The target is dephospho-CoA kinase from Bacillaceae.

Target sequence: MKEKELRIALIGKMRSGKDSVGGYLVGTKGFQRFAFGTGIKRVVQLLYPEVNLLTKPRKLYQKIGQKLREFDPVIWINYLDYEVERWVYSAKKSRPDLSVHIVVTDVRQMNEVKYLKEQGYLLVKVETDEGIRLQRIKDAGDDYSEEDLCHETEIAVDTLPYDYLITNNGTLEELQIQAEQLYQEVRK

Starting minibinder sequence: MKEFTDDELALLYFIFVLYLQMRSDEENGIIIEKGEKFPSKIFKKAKKKFSEEIIEEAERLADEALR

Modelled complex:
């Protein structure tokens, strides 16, 4: 019997646990991961090939992302839409009966939310108490300033609508249980 | 002397790379959508906004990056 095709979009601040939820879906449920920021990284890679992307040059990503949005406010949305369609086409060309599951991991803006709702994504907020989240940032050795934590895109996350809430104030195992519950709920 | 900013080059570079990828996809039998595709639409938008000089420079840079 063909499985219901699932589309999930994750909303959350840095170190909220959204990437752990995404990783669980990819690793255990066969989801394919996409991100609005992938195009931005590609531009940075083309223009600044000497930049080590593993160091996550956030200010450069923010600058490039914002500048190209000034030219076309939907440029990163349409890029992701095109990449998803490329991937879906290729997957179903070789396996026509394949159920395709998609997770988008970096929703940060209202126009992205509107696009995702139109494409049938369930919006899932992953939320962690602020004190716990900031301690996790410190413990992970992330290179974030207070300015980065207060950047426009981080603050905007608090205002975005969602359909489902995951609270991540405990262990990784507790978070994975909630990710499993999410999966079982949306597949119905 | 340069007549354009790094940000303009970034935009055009991205657009040309996407356009060339679309052409390569079509050569390999990957037909994603009906009608005008996103790489073509954004490419046309850029040609209306930027001078021929910056468009030609971006084309040169994108061709070099994809070889």
């Amino acid at each position: 019997m063909k499985e219901k095709e699932l589309r999930i979009a994750l909303i959350g601040k840095m170190r909220s646990g959204k990437d752990s939820v995404g990783g669980y879906l990819v690793g255990t449920k066969g989801f394919q991961r996409f991100a609005f920021g992938t195009g931005i990284k590609r531009v940075v890679q083309l223009l600044y090939p000497e930049v080590n992307l593993l160091t996550k040059p956030r200010k450069l990503y923010q600058k490039i992302g914002q500048k190209l949005r000034e030219f076309d406010p939907v440029i990163w949305i349409n890029y992701l839409d095109y990449e998803v369609e490329r991937w879906v086409y290729s997957a179903k060309k070789s396996r026509p009966d394949l159920s395709v599951h998609i997770v988008v991991t970096d929703v940060r803006q209202m126009n992205e939310v509107k696009y995702l709702k139109e494409q049938g994504y369930l919006l899932v907020k992953v939320e962690t108490d602020e004190g716990i989240r900031l301690q996790r940032i410190k413990d992970a050795g992330d290179d974030y300033s207070e300015e980065d934590l207060c950047h426009e895109t981080e603050i905007a996350v608090d205002t975005l609508p969602y359909d489902y809430l995951i609270t991540n104030n405990g262990t990784l195992e507790e978070l994975q249980i909630q990710a499993e519950q999410l999966y079982q709920e949306v597949r119905k | 002397m340069k007549e354009f900013t790094d940000d303009e080059l970034a935009l055009l570079y991205f657009i040309f790379v996407l356009y060339l990828q679309m052409r390569s996809d079509e050569e390999n039998g990957i037909i994603i959508e009906k009608g005008e595709k996103f790489p073509s639409k954004i490419f046309k938008k850029a040609k209306k906004k930027f001078s021929e000089e910056i468009i030609e420079e971006a084309e040169r840079l994108a061709d070099e990056a994809l070889r």

All structures and effects described here are computed, from predictions of the complex assessed at its interface, and none is measured.

The first mutant carries p.Tyr13His in the binder's helix 1, where the tyrosine rests against target Leu46 and Leu47. With this mutation, the binder is predicted to bind more tightly. His13 keeps both leucine contacts, while binder Gln21 gains a hydrogen bond to target Tyr79 and binder Ile31 meets target Tyr89, although some packing against target Leu68 and Arg86 is lost. The smaller ring may let the helix settle more favorably. The mutation is carried forward.

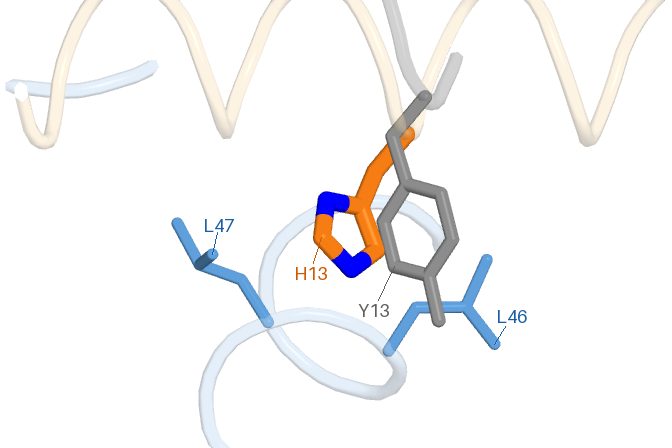
Close-up of p.Tyr13His, with the old side chain in gray, the new one in orange and target Leu46 and Leu47 in blue. Each close-up shows one of several predicted models, with close polar atoms joined by dashes; the text counts only contacts that most of the models share.

The mutation p.Phe38Tyr alters a binder loop residue that lies against target Asn78, Tyr79 and Tyr82. Next to the best design so far, this mutant is predicted to bind worse. Tyr38 retains only the Asn78 contact, suggesting that the added hydroxyl steers the ring away from the two target tyrosines. Phe38 stays.

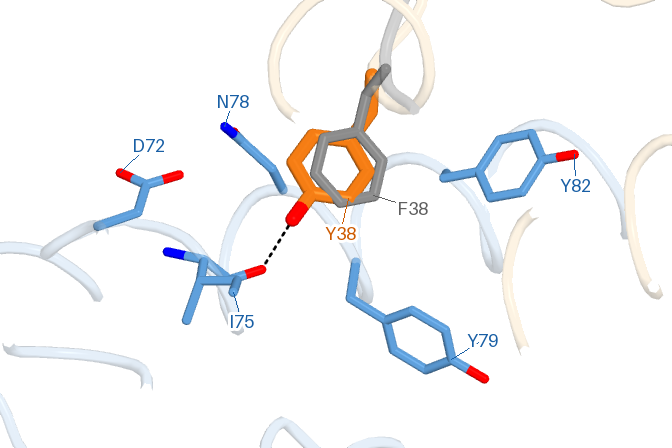
The p.Phe38Tyr site beside target Asn78, Tyr79 and Tyr82.

In p.Lys34Asn + p.Phe38Tyr + p.Lys45His, the same ring change accompanies the replacement of two binder lysines. Loop residue Lys34 forms salt bridges with target Asp81 and Glu85, and Lys45 in helix 2 engages target Phe71 and Asp72. Under these mutations, predicted affinity falls sharply. The binder cannot be placed reliably, so its new contacts are unknown. Lost charge pairs may add to the cost of Tyr38, and the set is discarded.

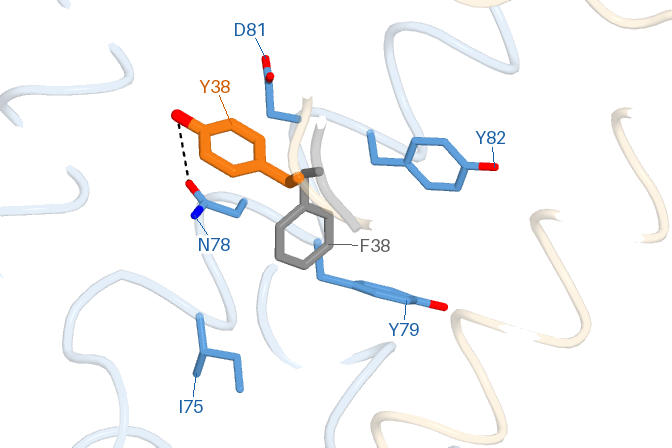
The p.Phe38Tyr component of this mutant, with target Asn78, Tyr79, Asp81 and Tyr82.

The mutation p.Gln21Asp replaces a helix 1 glutamine that hydrogen-bonds to target Tyr79 and Glu83. With it, the binder is expected to bind much less tightly, and no dependable pose emerges. Aspartate is shorter, lacks the amide hydrogen-bond donor and would bring a negative charge near Glu83, any of which could contribute. Gln21 remains in place.

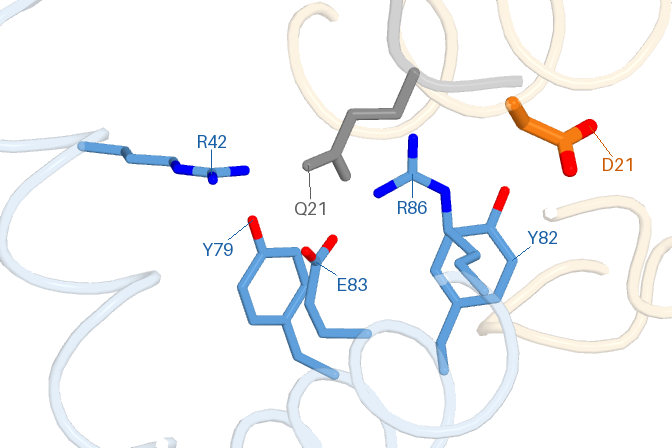
The p.Gln21Asp mutant laid onto the earlier design's pose, near target Arg42, Tyr79, Glu83 and Arg86.

The mutation p.Leu9Arg changes a helix 1 leucine that only grazes target Leu47. Compared with the best design so far, the mutant binds worse in the prediction. Arg9 makes fuller contact with Leu47, but binder Lys34 loses its salt bridge to target Asp81, and binder Ile31 leaves target Tyr89. These losses in the loop may outweigh the local gain, and Leu9 is retained.

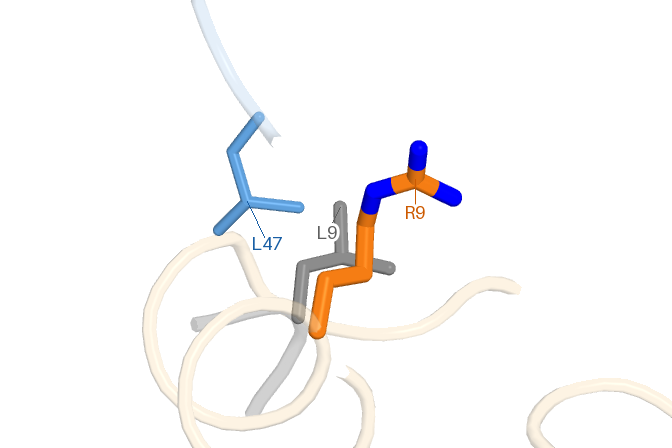
Close-up of p.Leu9Arg and target Leu47.

In p.Lys45Arg, the original helix 2 lysine touches target Phe71, hydrogen-bonds to its backbone and pairs with target Asp72. Under this mutation, computed affinity moves downward. Arg45 preserves all those interactions, so the local contacts do not explain the result. Distant shifts, including loss of the bond from binder Gln21 to target Tyr79, may matter more. The lysine is kept.

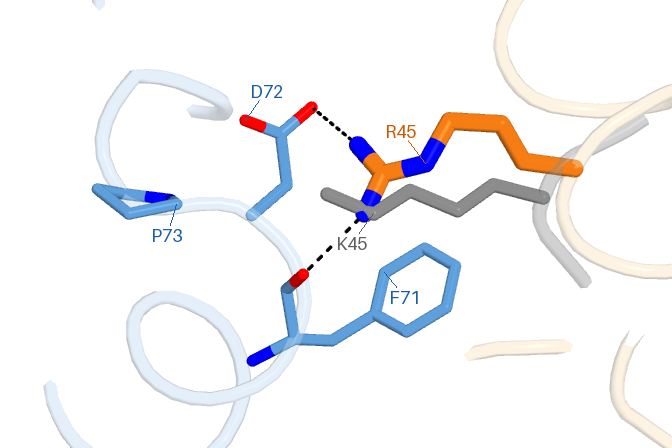
The p.Lys45Arg site with target Phe71, Asp72 and Pro73.

The mutant p.Asp6Glu + p.Ala65Glu changes a helix 1 aspartate that scarcely reaches target Leu47 and Tyr48, and a helix 3 alanine with no persistent target contact. With this pair, the binder is predicted to bind more tightly. Glu6 lies against target Tyr48, hydrogen-bonds to it and forms a salt bridge with target Lys63, while Glu65 stays unengaged. The extra reach at position 6 is a plausible cause, though neither mutation is tested alone. Both are carried forward with His13.

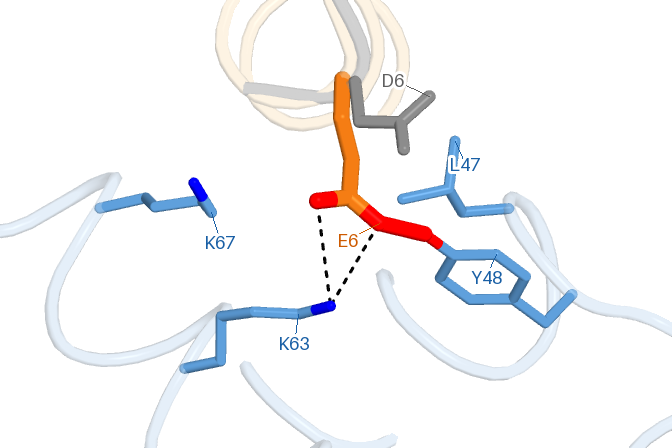
Close-up of p.Asp6Glu among target Leu47, Tyr48, Lys63 and Lys67.

The next mutant is p.Gln21Asp + p.Lys34Arg. Binder Gln21 now touches target Arg42 and Arg86 besides bonding to Tyr79 and Glu83, and binder Lys34 rests on target Glu85. Next to the best design so far, this mutant is predicted to bind far worse. Its placement is too uncertain to read contacts from, but the result resembles that of Asp21 alone. The pair is not adopted.

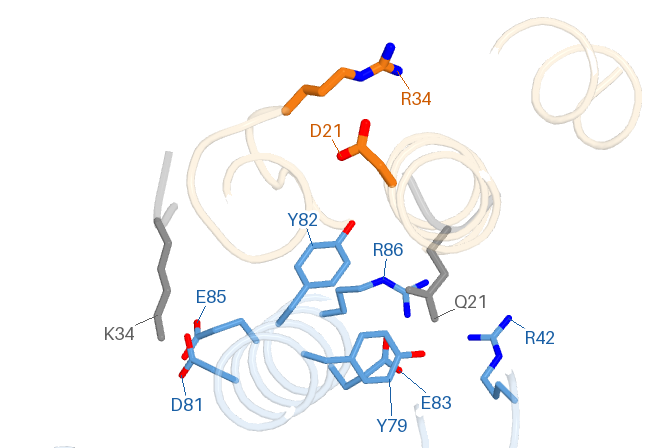
The p.Gln21Asp + p.Lys34Arg mutant laid onto the earlier pose, with target Arg42, Asp81, Glu83, Glu85 and Arg86.

In p.Ala10Arg + p.Gly29Ser + p.Ile30Met, the helix 1 alanine originally touches target Ile64. In the binder loop, the Gly29 backbone hydrogen-bonds to target Tyr89 and Lys93, and Ile30 leans on that tyrosine. Under these mutations, modelled affinity drops steeply, and no reliable arrangement is found. A long, charged arginine may fit poorly beside Ile64, or the loop may need glycine's flexibility, but the effects cannot be separated. None is kept.

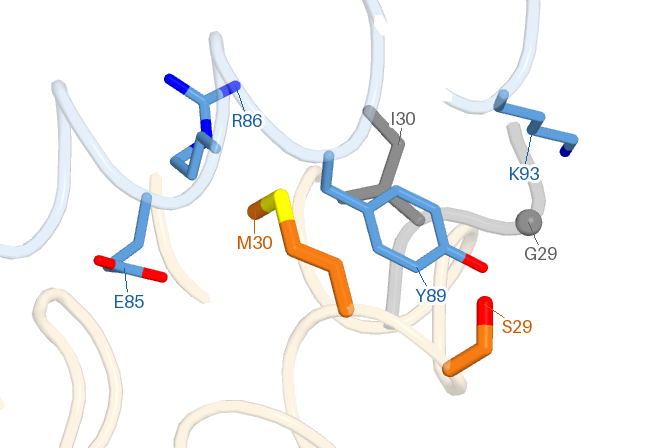
The p.Gly29Ser + p.Ile30Met sites, with the mutant laid onto the earlier pose near target Tyr89 and Lys93.

The single mutation p.Gln21Asp is then made in the design carrying Glu6 and Glu65, again removing the amide that bonds to target Tyr79 and Glu83. With it, the binder is predicted to bind much less tightly. Asp21 forms a salt bridge with target Arg42, but loses both hydrogen bonds and sits close to the negative charge of Glu83. In this setting the new bridge seems insufficient compensation, and the mutant is set aside.

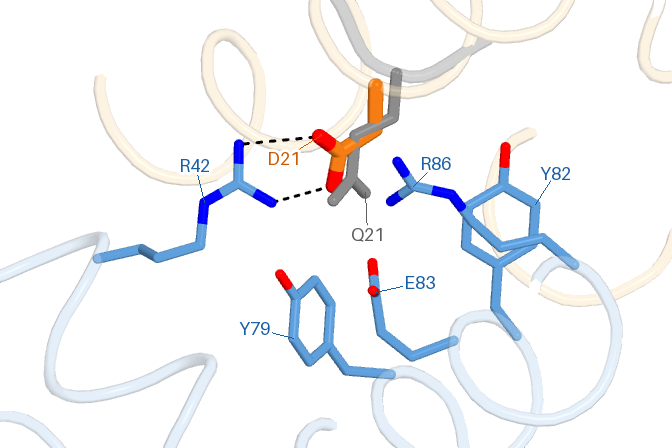
Close-up of p.Gln21Asp with target Arg42, Tyr79, Glu83 and Arg86.

The mutation p.Leu61Val affects a helix 3 residue with no lasting target contact. Against the best design so far, the mutant is computed to bind far worse. Val61 is likewise unengaged, and the loss of packing between binder Glu6 and target Tyr48 hardly explains so large an effect. Valine is smaller and less suited to helices, so it may disturb the binder's own fold. Leu61 stays.

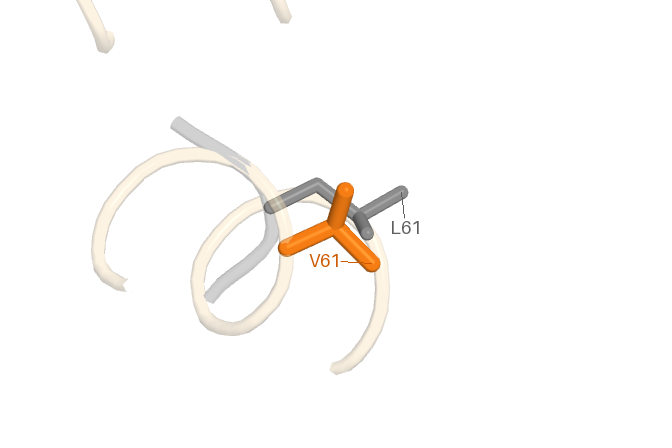
The p.Leu61Val site, with no target residue close enough to be drawn.

The mutant p.Lys34Arg + p.Phe38Tyr changes the loop lysine resting on target Glu85 and the ring contacting target Asn78, Tyr79 and Tyr82. Under this pair, predicted affinity moves far downward. Arg34 gains a salt bridge to Glu85, but Tyr38 sits against target Ile75 and Asn78, away from both tyrosines. The lost aromatic packing is the likelier liability, and the pair is dropped.

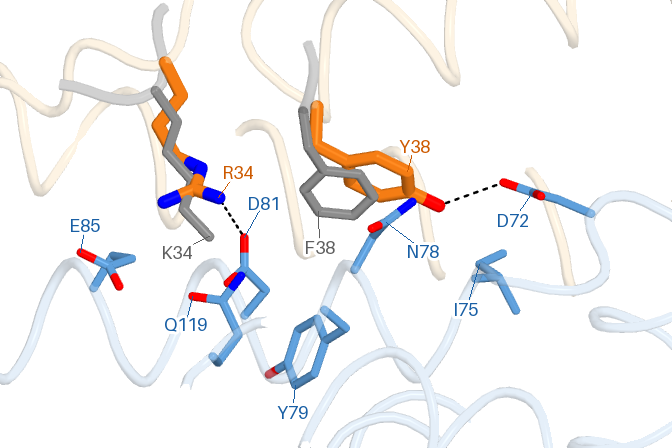
Close-up of p.Lys34Arg + p.Phe38Tyr with target Ile75, Asn78, Tyr79, Asp81 and Glu85.

Made alone in the same design, p.Phe38Tyr again replaces the ring lying against target Asn78, Tyr79 and Tyr82. With it, the binder is expected to bind much less tightly. Tyr38 finds a hydrogen bond to target Asp72 but gives up both tyrosines, apparently a poor exchange. This mutation could therefore account for the preceding result by itself, and Phe38 is retained.

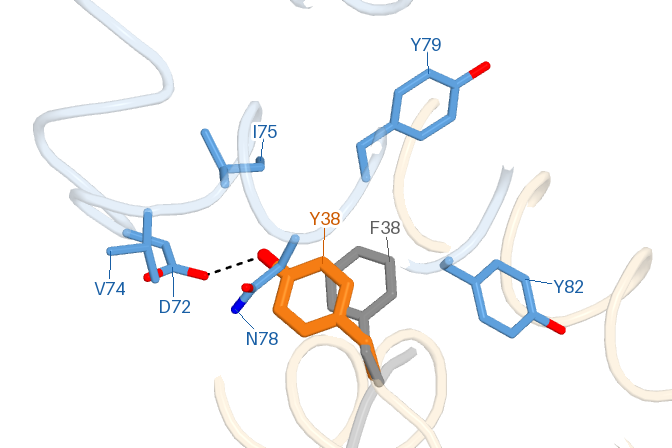
The p.Phe38Tyr site among target Asp72, Asn78, Tyr79 and Tyr82.

In p.Ala10Gly + p.Phe14Met + p.Ile30Trp, the alanine originally touches target Ile64 and the isoleucine target Tyr89, while the helix 1 phenylalanine nestles among target Val43, Leu68, Ile75, Trp76 and Tyr79. Next to the best design so far, this mutant is predicted to bind far worse, with no trustworthy pose. Removing the ring from its hydrophobic pocket, loosening the helix with glycine and crowding the loop are all possible causes. The set is discarded.

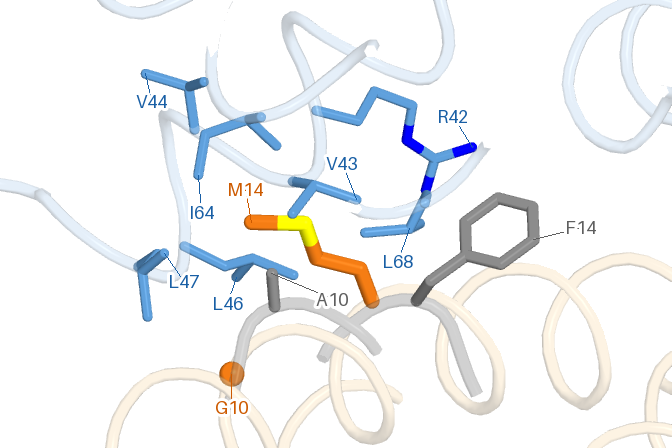
The p.Ala10Gly + p.Phe14Met sites, with the mutant laid onto the earlier pose near target Val43, Ile64 and Leu68.

The mutant p.Glu6Gln + p.Asp7Lys removes two helix 1 acids: Glu6 engages target Tyr48 and Lys63, and Asp7 pairs with target Lys67 while lying near target Glu70. Under these mutations, computed affinity falls a long way. Gln6 only brushes target Leu47, and Lys7 lies against target Leu47 and Ile64. Both salt bridges disappear, suggesting that this lysine-bearing patch prefers acidic partners. Both acids stay.

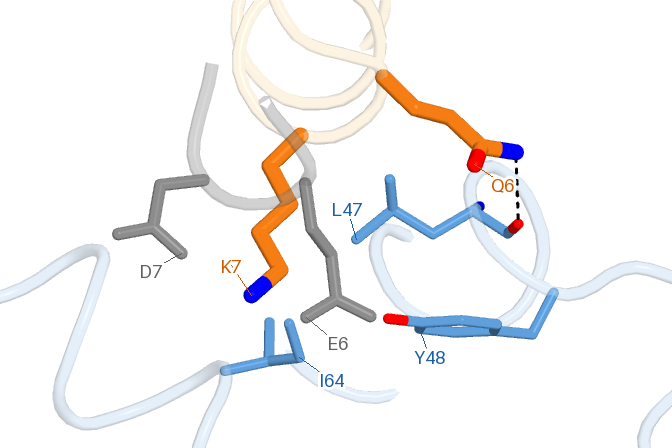
Close-up of p.Glu6Gln + p.Asp7Lys, with the old binder laid onto the new pose beside target Leu47, Tyr48 and Ile64.

The mutant p.Ala10Ile + p.Gln21Asp + p.Lys34Arg replaces the alanine touching target Ile64, the glutamine bonded to target Tyr79 and Glu83, and the lysine resting on target Glu85. With these mutations, the binder is predicted to bind much more tightly, and all three are kept. Ile10 reaches target Ile64, Lys67 and Leu68. Asp21 pairs with target Arg42 and Arg86 and hydrogen-bonds to Tyr79, although Glu83 remains close. Arg34 bridges target Asp81 and Glu85 and lies against Tyr82. Elsewhere, binder Val17 gains contact with target Val43 and Tyr79, while binder Glu6 leaves target Tyr48.

This mutant differs from the much weaker predicted binder p.Gln21Asp + p.Lys34Arg only at position 10, so Ile10 makes the difference in this context. Its larger hydrophobic side chain may seat helix 1 so that the charged residues can reach their partners. Whether Asp21 and Arg34 add anything over Ile10 alone is untested.

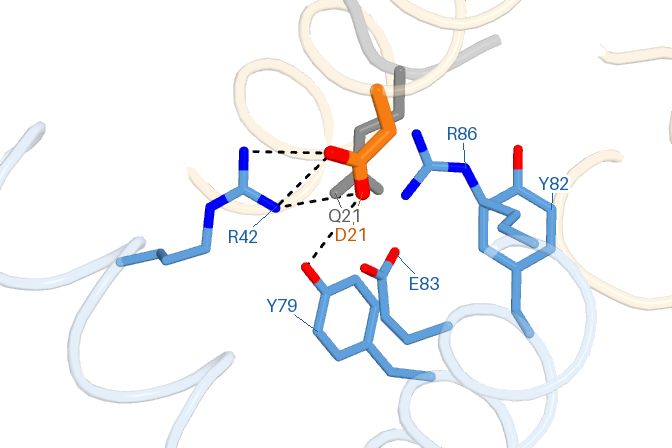
The p.Gln21Asp component of this mutant, with target Arg42, Tyr79, Glu83 and Arg86.

The best design overall is p.Asp6Glu + p.Ala10Ile + p.Tyr13His + p.Gln21Asp + p.Lys34Arg + p.Ala65Glu. It has a confidently modelled interface and is predicted to bind far better than the starting design.

Final sequence: MKEFTEDELILLHFIFVLYLDMRSDEENGIIIERGEKFPSKIFKKAKKKFSEEIIEEAERLADEELR

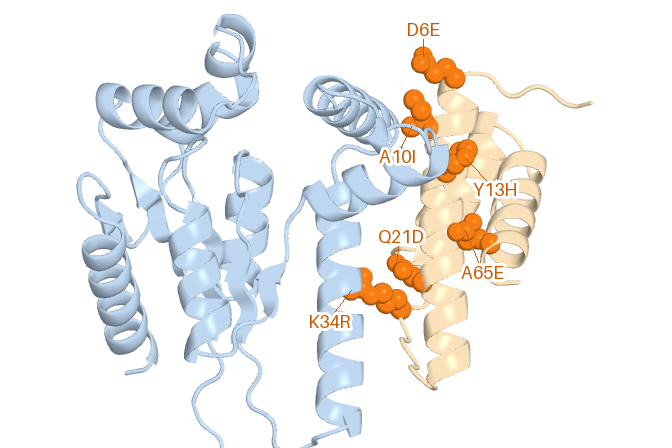
The whole final complex, with the target in pale blue, the binder in pale orange and the side chains that differ from the start as orange spheres.

Against this target, the predictions favor a hydrophobic face on binder helix 1. Ile10, Leu11, Phe14, Val17 and Leu18 together cover a surface that includes target Val43, Ile64, Leu68, Phe71 and Tyr79, and histidine is preferred to tyrosine at binder position 13. In the binder loop, Phe38 supplies a nonpolar ring against target Tyr79 and Tyr82, while Ile30 and Ile32 cover target Tyr89.

Complementary charges surround this core. The favored design places acids at binder positions 6 and 7 opposite target Lys63 and Lys67, a basic residue at 34 opposite target Asp81 and Glu85, and lysine at 45 beside target Asp72. At binder position 21, glutamine is favored while position 10 is alanine, and aspartate succeeds only in the company of Ile10 and Arg34.

The predictions argue against Tyr38, Arg9, Arg45 and Val61 in the binder, the last despite its lack of steady target contact. They also disfavor the combinations that remove the acids at 6 and 7 or replace Phe14, Gly29 or Ile30, although the individual costs of those mutations remain unresolved.